Optimizing a Nanobody Against a Bacterial HMA Domain

The target is an HMA (heavy-metal-associated) domain-containing protein from bacteria; domains of this family typically bind metal ions.

Target sequence: MKPFISLLTSLLLFAVSPGWAGAPQVVEIEVTGMTCPFCVYGTEKKLNKLQGVESADVSLKNKRARIFMKQGKSADLKAIRKAIVDAGFTPGEVIFQPDGSAK

The binder is a nanobody, a single antibody domain that makes contact mainly through three loops, CDR1 to CDR3. Its residues are numbered sequentially along the chain shown, not by an antibody scheme.

Starting binder sequence: QVQLQESGGGLVQAGGSLRLSCAASRSLDDLTITNWYRQPPGMQRELVATIYRSGVINYADSVKGRFTISRDRARNTVYLQMNSLKPEDTGVYYCNAAKYPWGTPDVENYWGQGTQVTVSS

In silico complex, binder last:
Amino acid sequence: MKPFISLLTSLLLFAVSPGWAGAPQVVEIEVTGMTCPFCVYGTEKKLNKLQGVESADVSLKNKRARIFMKQGKSADLKAIRKAIVDAGFTPGEVIFQPDGSAK
Amino acid sequence: QVQLQESGGGLVQAGGSLRLSCAASRSLDDLTITNWYRQPPGMQRELVATIYRSGVINYADSVKGRFTISRDRARNTVYLQMNSLKPEDTGVYYCNAAKYPWGTPDVENYWGQGTQVTVSS
């Protein structure tokens, strides 16, 4: 006589649906013309002021900006490029953007 | 990889304070985002506070004005100062770090083991 209890363990094959916040939407774009760490900081500050932007990282070594969007906000690439130009530098190609496509 | 170790949890009466620490095995500049999560008894893990490498900070609405996230780069440690604690703040508090390598959309998530916070009424 086997109890029916052993069958219940297989009914929970659905993984726990994590209630954790997912990764924020992120854009990575080339930036050229930056030659000093202070230039990096200034560019980050201009990007951080854009509507819908949560945070930006700028890498002198990698010649890139990485922009994290606020939850529910879409990236405005035109505004991002303008902020880089306004900081005194040259925006390049988008490396990847919120739908995960790399170009 | 990145190892995270939480400390500073314990039992405290309502209205009290605790400071949690999350010591990282890597420079905080290598961690793109550091988070505090908590898991109340019988509930899902929820985000409490976020600090970006850039210094941008966000809080869950339930803790704004009571909790403060901060960091000490020299000690590779992120803190959560918890003031005016309430029984509903009870739970296991987890440190999480997200590392975003340049040139890829892939993200690496690292978790500490958690520290218990119990707020008695």

The site is a strand face of the target, with loops at its edge. The strands offer a mixed surface: acidic Glu28, Glu54 and Asp57, basic Arg64 and Arg66, and aromatic Phe68. In the starting design, binder Trp102 (CDR3) lies across Glu28, Asp57, Ser59, Asn62, Arg64, Ala65 and Arg66. Binder Tyr100 covers Arg66 and Phe68, and Arg53 (CDR2) forms a salt bridge with Asp57. All structures and binding changes described here are computed by a prediction model; none was measured in a laboratory.

1. The first variant carries three CDR2 substitutions, Y52I, S54L and N58L. Tyr52 packs against target Glu54, Ser55 and Phe68, while Ser54 hydrogen-bonds to Ser55 and Asn58 to Glu54. Together, the substitutions are predicted to impair binding severely, and the starting design remains the current lead. The model finds no reliable placement for the new side chains. Loss of the aromatic ring at 52 is one plausible contributor, but the three effects cannot be separated.

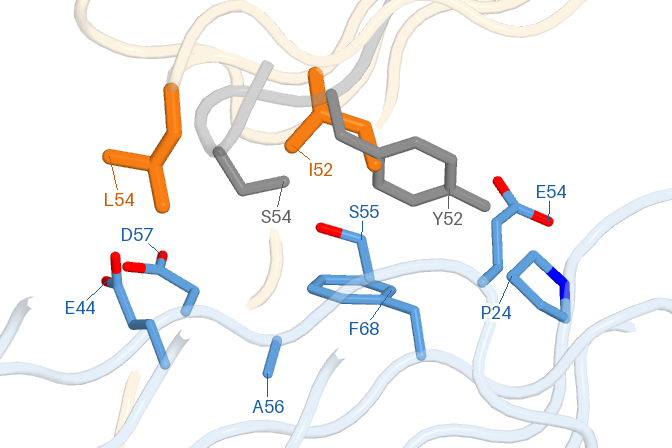
Close-up of Y52I and S54L, with target residues Glu54, Ser55 and Phe68 among those drawn; the old side chains are gray, the new ones orange and the target's residues blue. Here and below, any dashes link polar atoms that lie close in one sampled model; the text counts only contacts that most of the models share.

2. The next variant combines T32S (CDR1), I57T (CDR2) and K99I (CDR3). Thr32 packs on target Phe68; Ile57 and Lys99 have no steady contact. Variant T32S, I57T, K99I is annotated as affinity-enhancing, a prediction that makes it the current lead. Ser32 keeps only light contact with Arg66 and Phe68, Thr57 lightly meets Glu54, and Ile99 touches nothing steadily. The clearer gains are at unchanged Tyr100, which now packs on Gln97 and hydrogen-bonds to the backbone of Pro98. The contacts do not show which substitution is responsible.

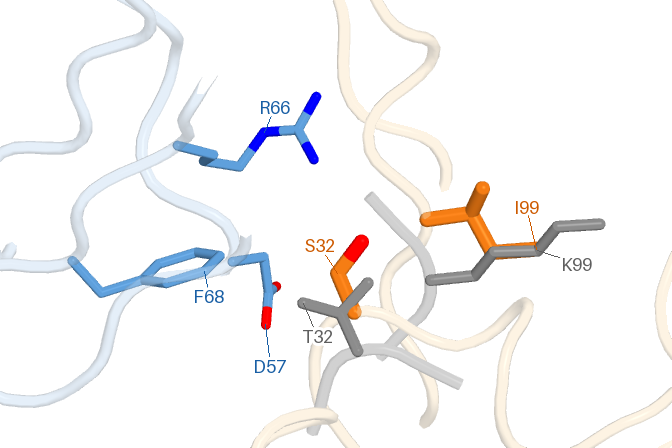
Close-up of T32S and K99I, with target residues Asp57, Arg66 and Phe68.

3. Two CDR3 substitutions follow, A98S and P101Y. Ala98 lightly contacts target Gly100, and Pro101 sits loosely near Glu28, Arg66 and Gln97. After these substitutions, the binder is expected to show parity in affinity with the current lead, which is kept unchanged. Ser98 loses its contact, Tyr101 stays loosely near Glu28 and Arg66, and the binder shifts on the target. Ile33 gains packing on Pro24, but Tyr37 loses Ala102 and Tyr100 loses Gln97. These gains and losses may roughly cancel.

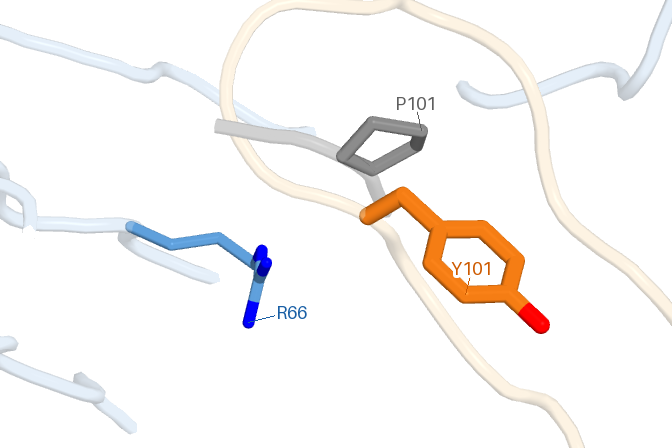
Close-up of P101Y, with target residue Arg66.

4. This variant pairs S32Y in CDR1 with G103Q in CDR3. Ser32 lightly touches target Arg66 and Phe68; the backbone of Gly103 hydrogen-bonds to Glu28. The pair is predicted to impair binding by a large margin, so the current lead stays. Neither new side chain is placed reliably. Both are much bulkier than the residues they replace, so crowding is a reasonable inference, though not one the model shows directly.

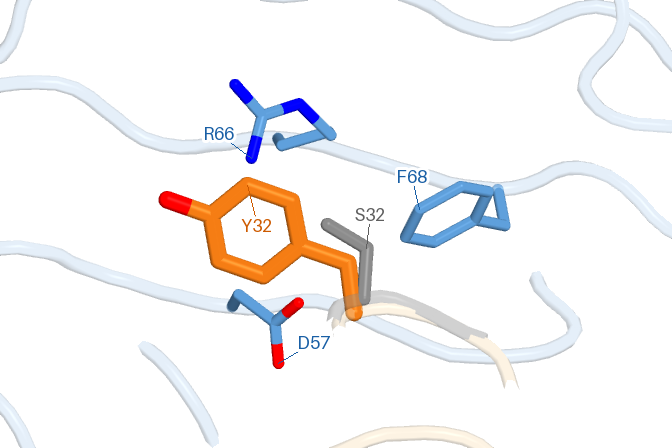
Close-up of S32Y, laid onto the earlier design's pose, with target residues Asp57, Arg66 and Phe68.

5. Three CDR3 positions change here: N96I, W102T and T104F. Asn96 lightly touches target Ala102, Trp102 makes the broad contact described at the outset, and the backbone of Thr104 hydrogen-bonds to Gln97. Variant N96I, W102T, T104F is annotated as strongly affinity-lowering in the prediction, and the lead is unchanged. No reliable placement emerges for the new residues. Threonine cannot replace the large aromatic surface of tryptophan, which may explain part of the loss.

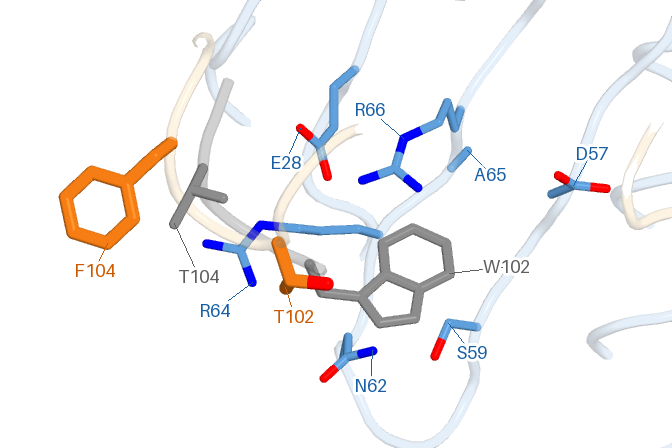
Close-up of W102T and T104F, with target residues including Glu28, Asn62, Arg64 and Arg66.

6. Trp102 changes again, now to histidine, in a variant combining W102H with P105H. Pro105 packs on target Ile95. After these substitutions, the binder is predicted to show a large loss in affinity relative to the current lead, which stands. His102 hydrogen-bonds to Glu28, Asn62 and Arg66 and packs on Asn62; the side chain of His105 hydrogen-bonds to the backbone of Phe96. Val107 loses its packing on Pro98. The new polar contacts apparently do not compensate for the lost tryptophan surface, although P105H may also contribute.

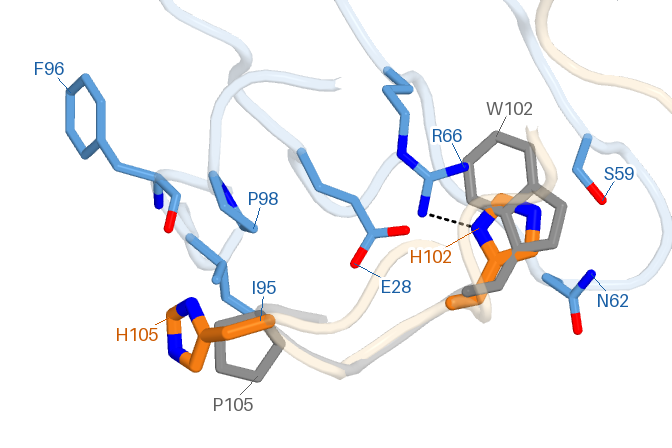
Close-up of W102H and P105H, with target residues including Glu28, Asn62, Arg66, Ile95 and Phe96.

7. A single substitution, D106N, exchanges an acid for its neutral amide. Asp106 (CDR3) lightly touches target Gln97 and Pro98. D106N is predicted to improve binding, and it joins the current lead. The backbone of Asn106 now hydrogen-bonds to Gln97, while Tyr100 gives up its hydrogen bond to the backbone of Pro98. Removing a negative charge close to the target's acidic Asp99 may reduce repulsion.

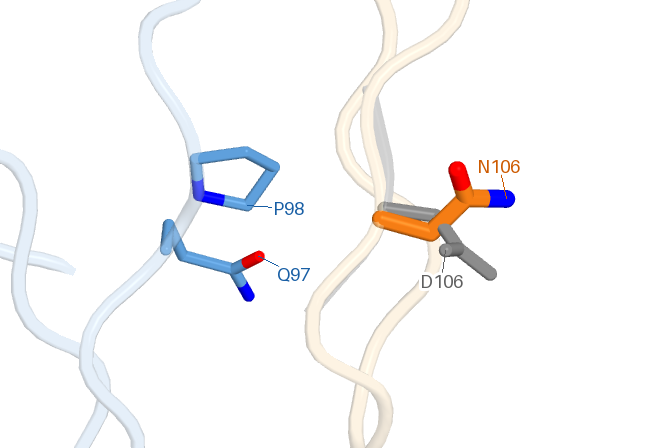
Close-up of D106N, with target residues Gln97 and Pro98.

8. The next variant joins Y100K and N109Q, both in CDR3. Tyr100 packs on target Val26, Arg66, Phe68 and Gln97; its backbone hydrogen-bonds to Arg66 and its side chain to the backbone of Gly100. The side chain of Asn109 also hydrogen-bonds to the backbone of Gly100. Variant Y100K, N109Q is annotated as strongly affinity-lowering, again by prediction, and is not carried forward. Lys100 gains a salt bridge with Glu28 but no longer packs on Phe68 or Gln97, Gln109 packs on Trp20, and the binder shifts. Lysine lacks an aromatic ring and brings positive charge beside Arg66, a likely drawback, though N109Q may share the blame.

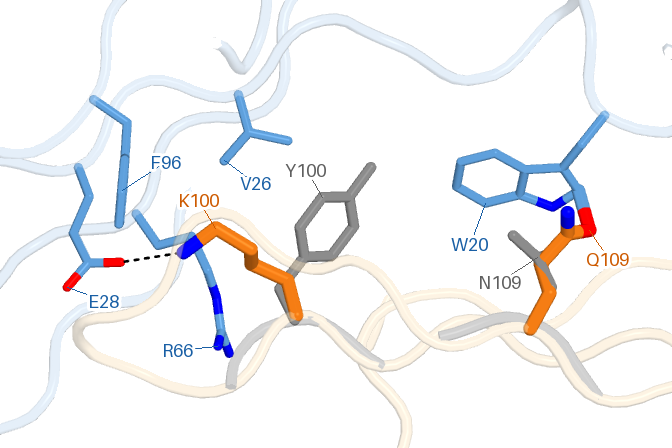
Close-up of Y100K and N109Q, with the old binder laid onto the new pose and target residues Trp20, Val26, Glu28, Arg66 and Phe96.

9. N58L (CDR2) returns in new company, paired with N106T (CDR3). Asn58 hydrogen-bonds to target Glu54, and the backbone of Asn106 to Gln97. After these substitutions, the binder is predicted to show a gain in affinity over the current lead, and both are carried forward. Leu58 packs on Trp20, Ala23 and Gln71, while Thr106 keeps light contact with Gln97 and Pro98. Leu47 and Thr50 also reach Trp20, though Ile33 loses Phe68 and Tyr52 loses Glu54 and Ser55. A nonpolar leucine suits Trp20 and Ala23, but the pair was not separated.

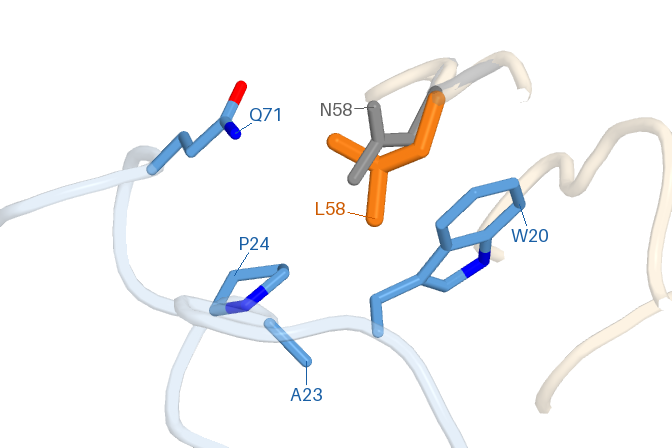
Close-up of N58L, with the old binder laid onto the new pose and target residues Trp20, Ala23, Pro24 and Gln71.

10. T50P changes one of those Trp20 contacts alone. Thr50 (CDR2) packs on and hydrogen-bonds to target Trp20. T50P is predicted to make no real difference to binding, and the current lead keeps its threonine. Pro50 has no steady contact, and Leu47 also leaves Trp20. Tyr52 trades Pro24 and Val26 for Glu54 and Ser55, while Ile33 regains Phe68. The new contacts may offset the lost ones.

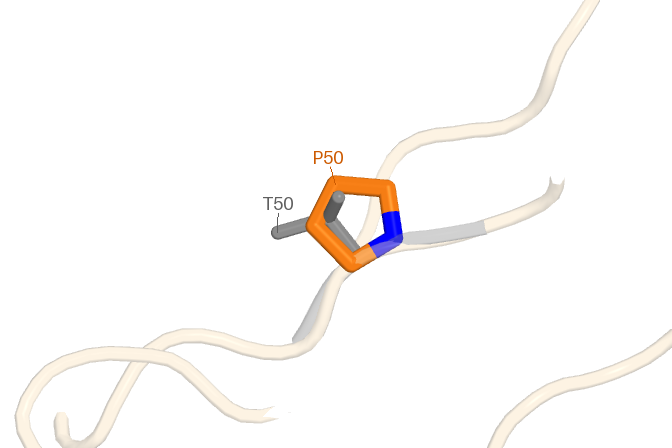
Close-up of T50P, with the old binder laid onto the new pose; no target residue is close enough to be drawn.

11. I33H places a polar ring in CDR1. Ile33 only lightly touches target Gly100. Variant I33H is annotated as strongly affinity-lowering, a predicted effect that leaves the lead as it was. His33 lies loosely near Asp99 and Gly100. Trp102 gains Asp57 and the backbone of Thr104 hydrogen-bonds to Gln97, but Tyr52 loses Val26, Ser54 loses Phe68 and Ala60 loses Trp20. These modest changes do not account for so large a drop.

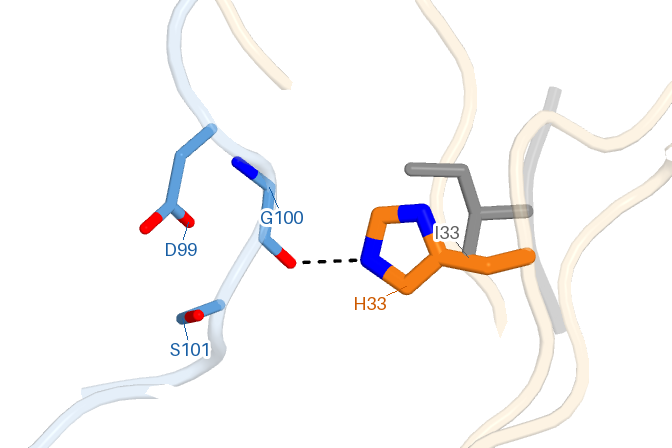
Close-up of I33H, with target residues Asp99, Gly100 and Ser101.

12. T106D restores the acid of the starting design at position 106. Thr106 lightly touches target Gln97 and Pro98. After T106D, the binder is expected to show a loss in affinity relative to the current lead, which retains threonine. Asp106 has no steady contact, and Asn109 loses its packing on Ala102. As with D106N, the likely reason is charge: an acid here probably sits unfavorably near Asp99.

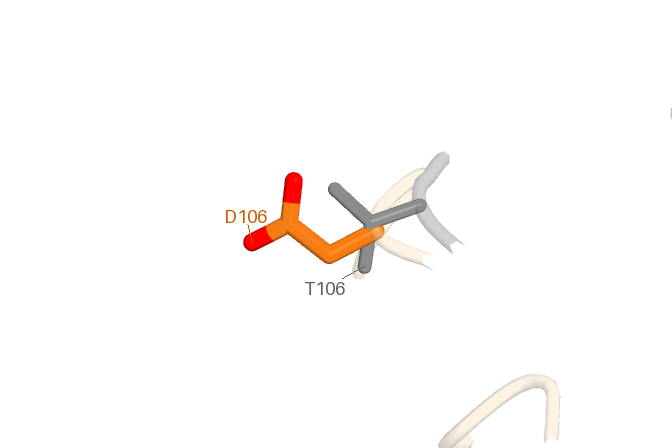
Close-up of T106D, with the old binder laid onto the new pose; no target residue is close enough to be drawn.

13. This variant pairs G103R with V107S in CDR3. The backbone of Gly103 hydrogen-bonds to target Glu28, and Val107 packs on Pro98. The pair is predicted to impair binding, and the lead does not change. Arg103 keeps the backbone hydrogen bond but packs against Arg64, while Ser107 only lightly meets Pro98, Asp99 and Gly100. Leu47 and Thr50 lose Trp20, although Ile33 regains Phe68 and Tyr52 regains Glu54 and Ser55. Two like charges in close contact may explain some of the loss; V107S may add to it.

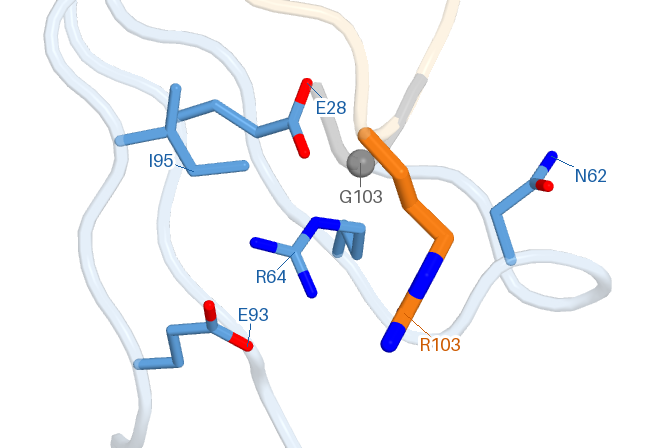
Close-up of G103R, with target residues Glu28, Asn62, Arg64, Glu93 and Ile95.

14. Two CDR2 substitutions come next, Y52F and V56Q. Tyr52 packs on target Pro24, Val26 and Phe68; Val56 packs on Pro24 and Glu54. Variant Y52F, V56Q is annotated as affinity-lowering by the model's prediction, so the current lead holds. Phe52 packs on Glu54, Ser55 and Phe68, and Gln56 on Ser55. Ser54 gains a hydrogen bond to Ser55, but Thr50 loses Trp20. Replacing nonpolar valine with polar glutamine may weaken the fit near Pro24, but the share of each substitution is unknown.

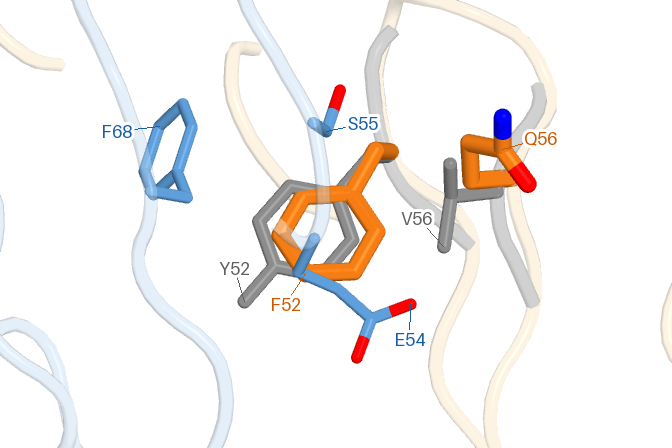
Close-up of Y52F and V56Q, with the old binder laid onto the new pose and target residues Glu54, Ser55 and Phe68.

15. P105G removes a side chain from CDR3. Pro105 packs on target Ile95. After P105G, the binder is predicted to show parity in affinity with the current lead, and proline is retained. Gly105 makes only light contact with Ile95, Gln97 and Pro98. The proline's packing therefore seems to contribute little.

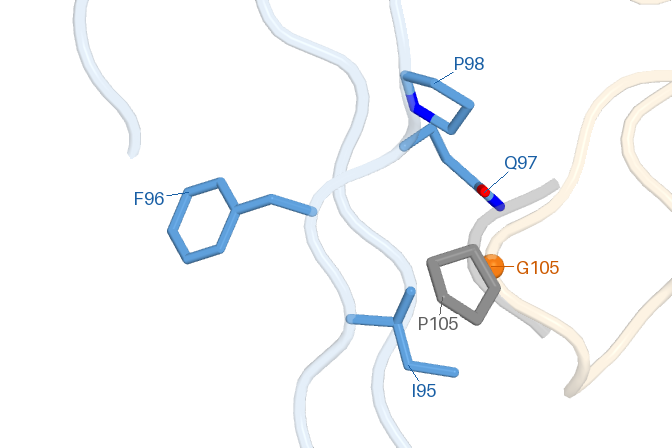
Close-up of P105G, with target residues Ile95, Phe96, Gln97 and Pro98.

16. P105F takes the same position in the opposite direction, toward bulk. The residue replaced is again Pro105, packed on target Ile95. P105F is predicted to impair binding, and the lead keeps its proline. Phe105 still packs on Ile95, but Leu47 and Thr50 lose Trp20, while Ile33 gains Phe68 and Tyr52 gains Glu54 and Ser55. The larger ring may force an unfavorable adjustment.

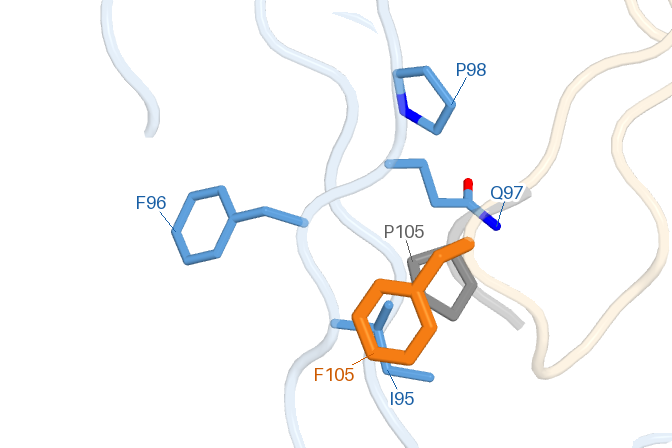
Close-up of P105F, with target residues Ile95, Phe96, Gln97 and Pro98.

17. I33L, Y52L and W102N are combined. Ile33 lightly touches target Gly100, Tyr52 packs on Pro24, Val26 and Phe68, and Trp102 covers Glu28, Ser59, Asn62, Arg64, Ala65 and Arg66. Variant I33L, Y52L, W102N is annotated as strongly affinity-lowering in the prediction and is set aside. None of the new side chains is placed reliably. The variant removes two aromatic residues from the interface, a plausible main cause.

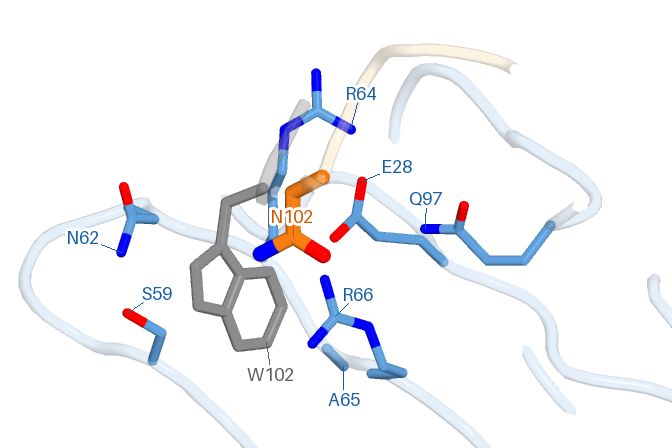
Close-up of W102N, laid onto the earlier design's pose, with target residues including Glu28, Asn62, Arg64 and Arg66.

18. Three CDR2 substitutions, Y52N, R53H and L58A, are made together. Tyr52 has the contacts just described, Arg53 packs on target Asp57 and Phe68 and forms a salt bridge with Asp57, and Leu58 packs on Trp20, Ala23 and Gln71. After these substitutions, the binder is expected to show a large loss in affinity relative to the current lead, which is unchanged. Asn52 keeps light contact with Phe68, His53 still packs on Asp57 and Phe68 but without the salt bridge, and Ala58 only grazes Trp20 and Gln71. Smaller side chains probably bury less surface here, though no one substitution can be singled out.

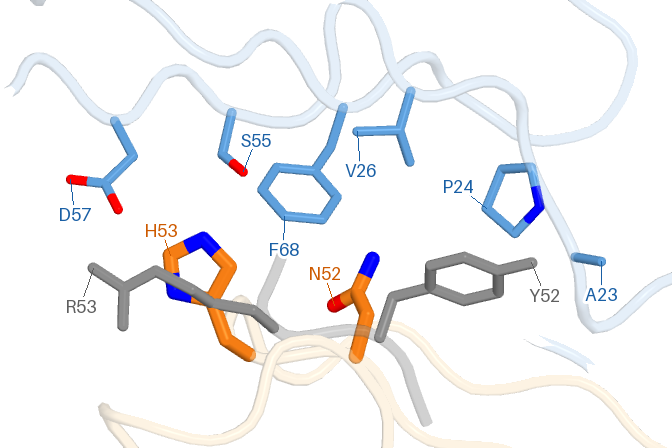
Close-up of Y52N and R53H, with target residues including Pro24, Val26, Asp57 and Phe68.

19. This variant pairs I33F in CDR1 with Y59H in CDR2. Ile33 lightly touches target Gly100, and Tyr59 lightly touches Trp20. The pair is predicted to impair binding severely, and the current lead stands. Phe33 packs on Gly100 and His59 stays loosely near Trp20, but Tyr52 loses Val26 and Phe68, and Arg53 loses its packing on Phe68. The bulkier phenylalanine may disturb its CDR2 neighbors.

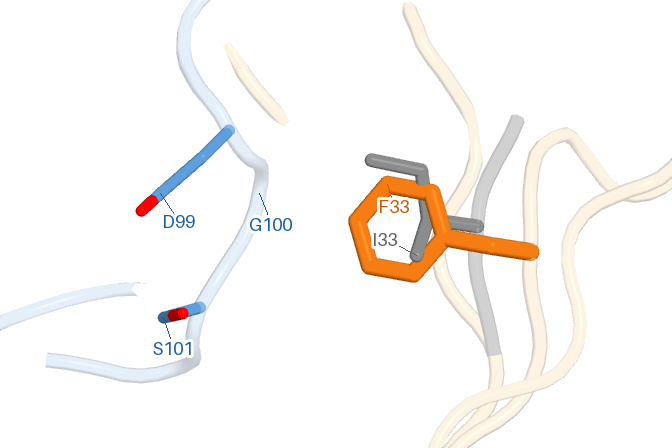
Close-up of I33F, with target residues Asp99, Gly100 and Ser101.

The overall best is thus the variant of paragraph 9, which differs from the starting design by T32S, I57T, N58L, K99I and D106T. Its predicted affinity is far better than that of the starting design.

Final binder sequence: QVQLQESGGGLVQAGGSLRLSCAASRSLDDLSITNWYRQPPGMQRELVATIYRSGVTLYADSVKGRFTISRDRARNTVYLQMNSLKPEDTGVYYCNAAIYPWGTPTVENYWGQGTQVTVSS

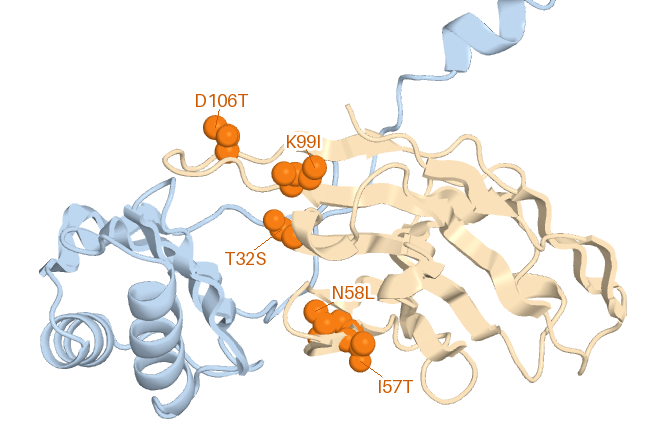
The whole final complex, with the target in pale blue, the binder in pale orange and the side chains that differ from the start as orange spheres.

What this target wants from a binder

The predictions favor a large aromatic residue at 102, lying across the strand residues from Glu28 to Arg66. Threonine, histidine and asparagine all accompany large predicted losses there, though always alongside other substitutions. Tyrosine is likewise favored at 52 and 100, with the same caution, and arginine at 53 can pair with the acidic Asp57.

At 58, a nonpolar side chain large enough to reach Trp20 and Ala23 appears useful. Leucine belongs to the best design, but it also appears in the poor first variant, so its value may depend on its surroundings.

The clearest single-residue lesson is at 106: keep it uncharged. Removing the acid is predicted to help, and restoring it to hurt. Isoleucine is favored at 33, where histidine alone is predicted to be costly and leucine and phenylalanine fare badly in combination. Position 105 is predicted to tolerate proline or glycine but not bulky phenylalanine, and position 50 to accept threonine or proline. Glycine looks the safer choice at 103, where the predictions disfavor variants with a larger side chain, and a positive one near Arg64 is best avoided.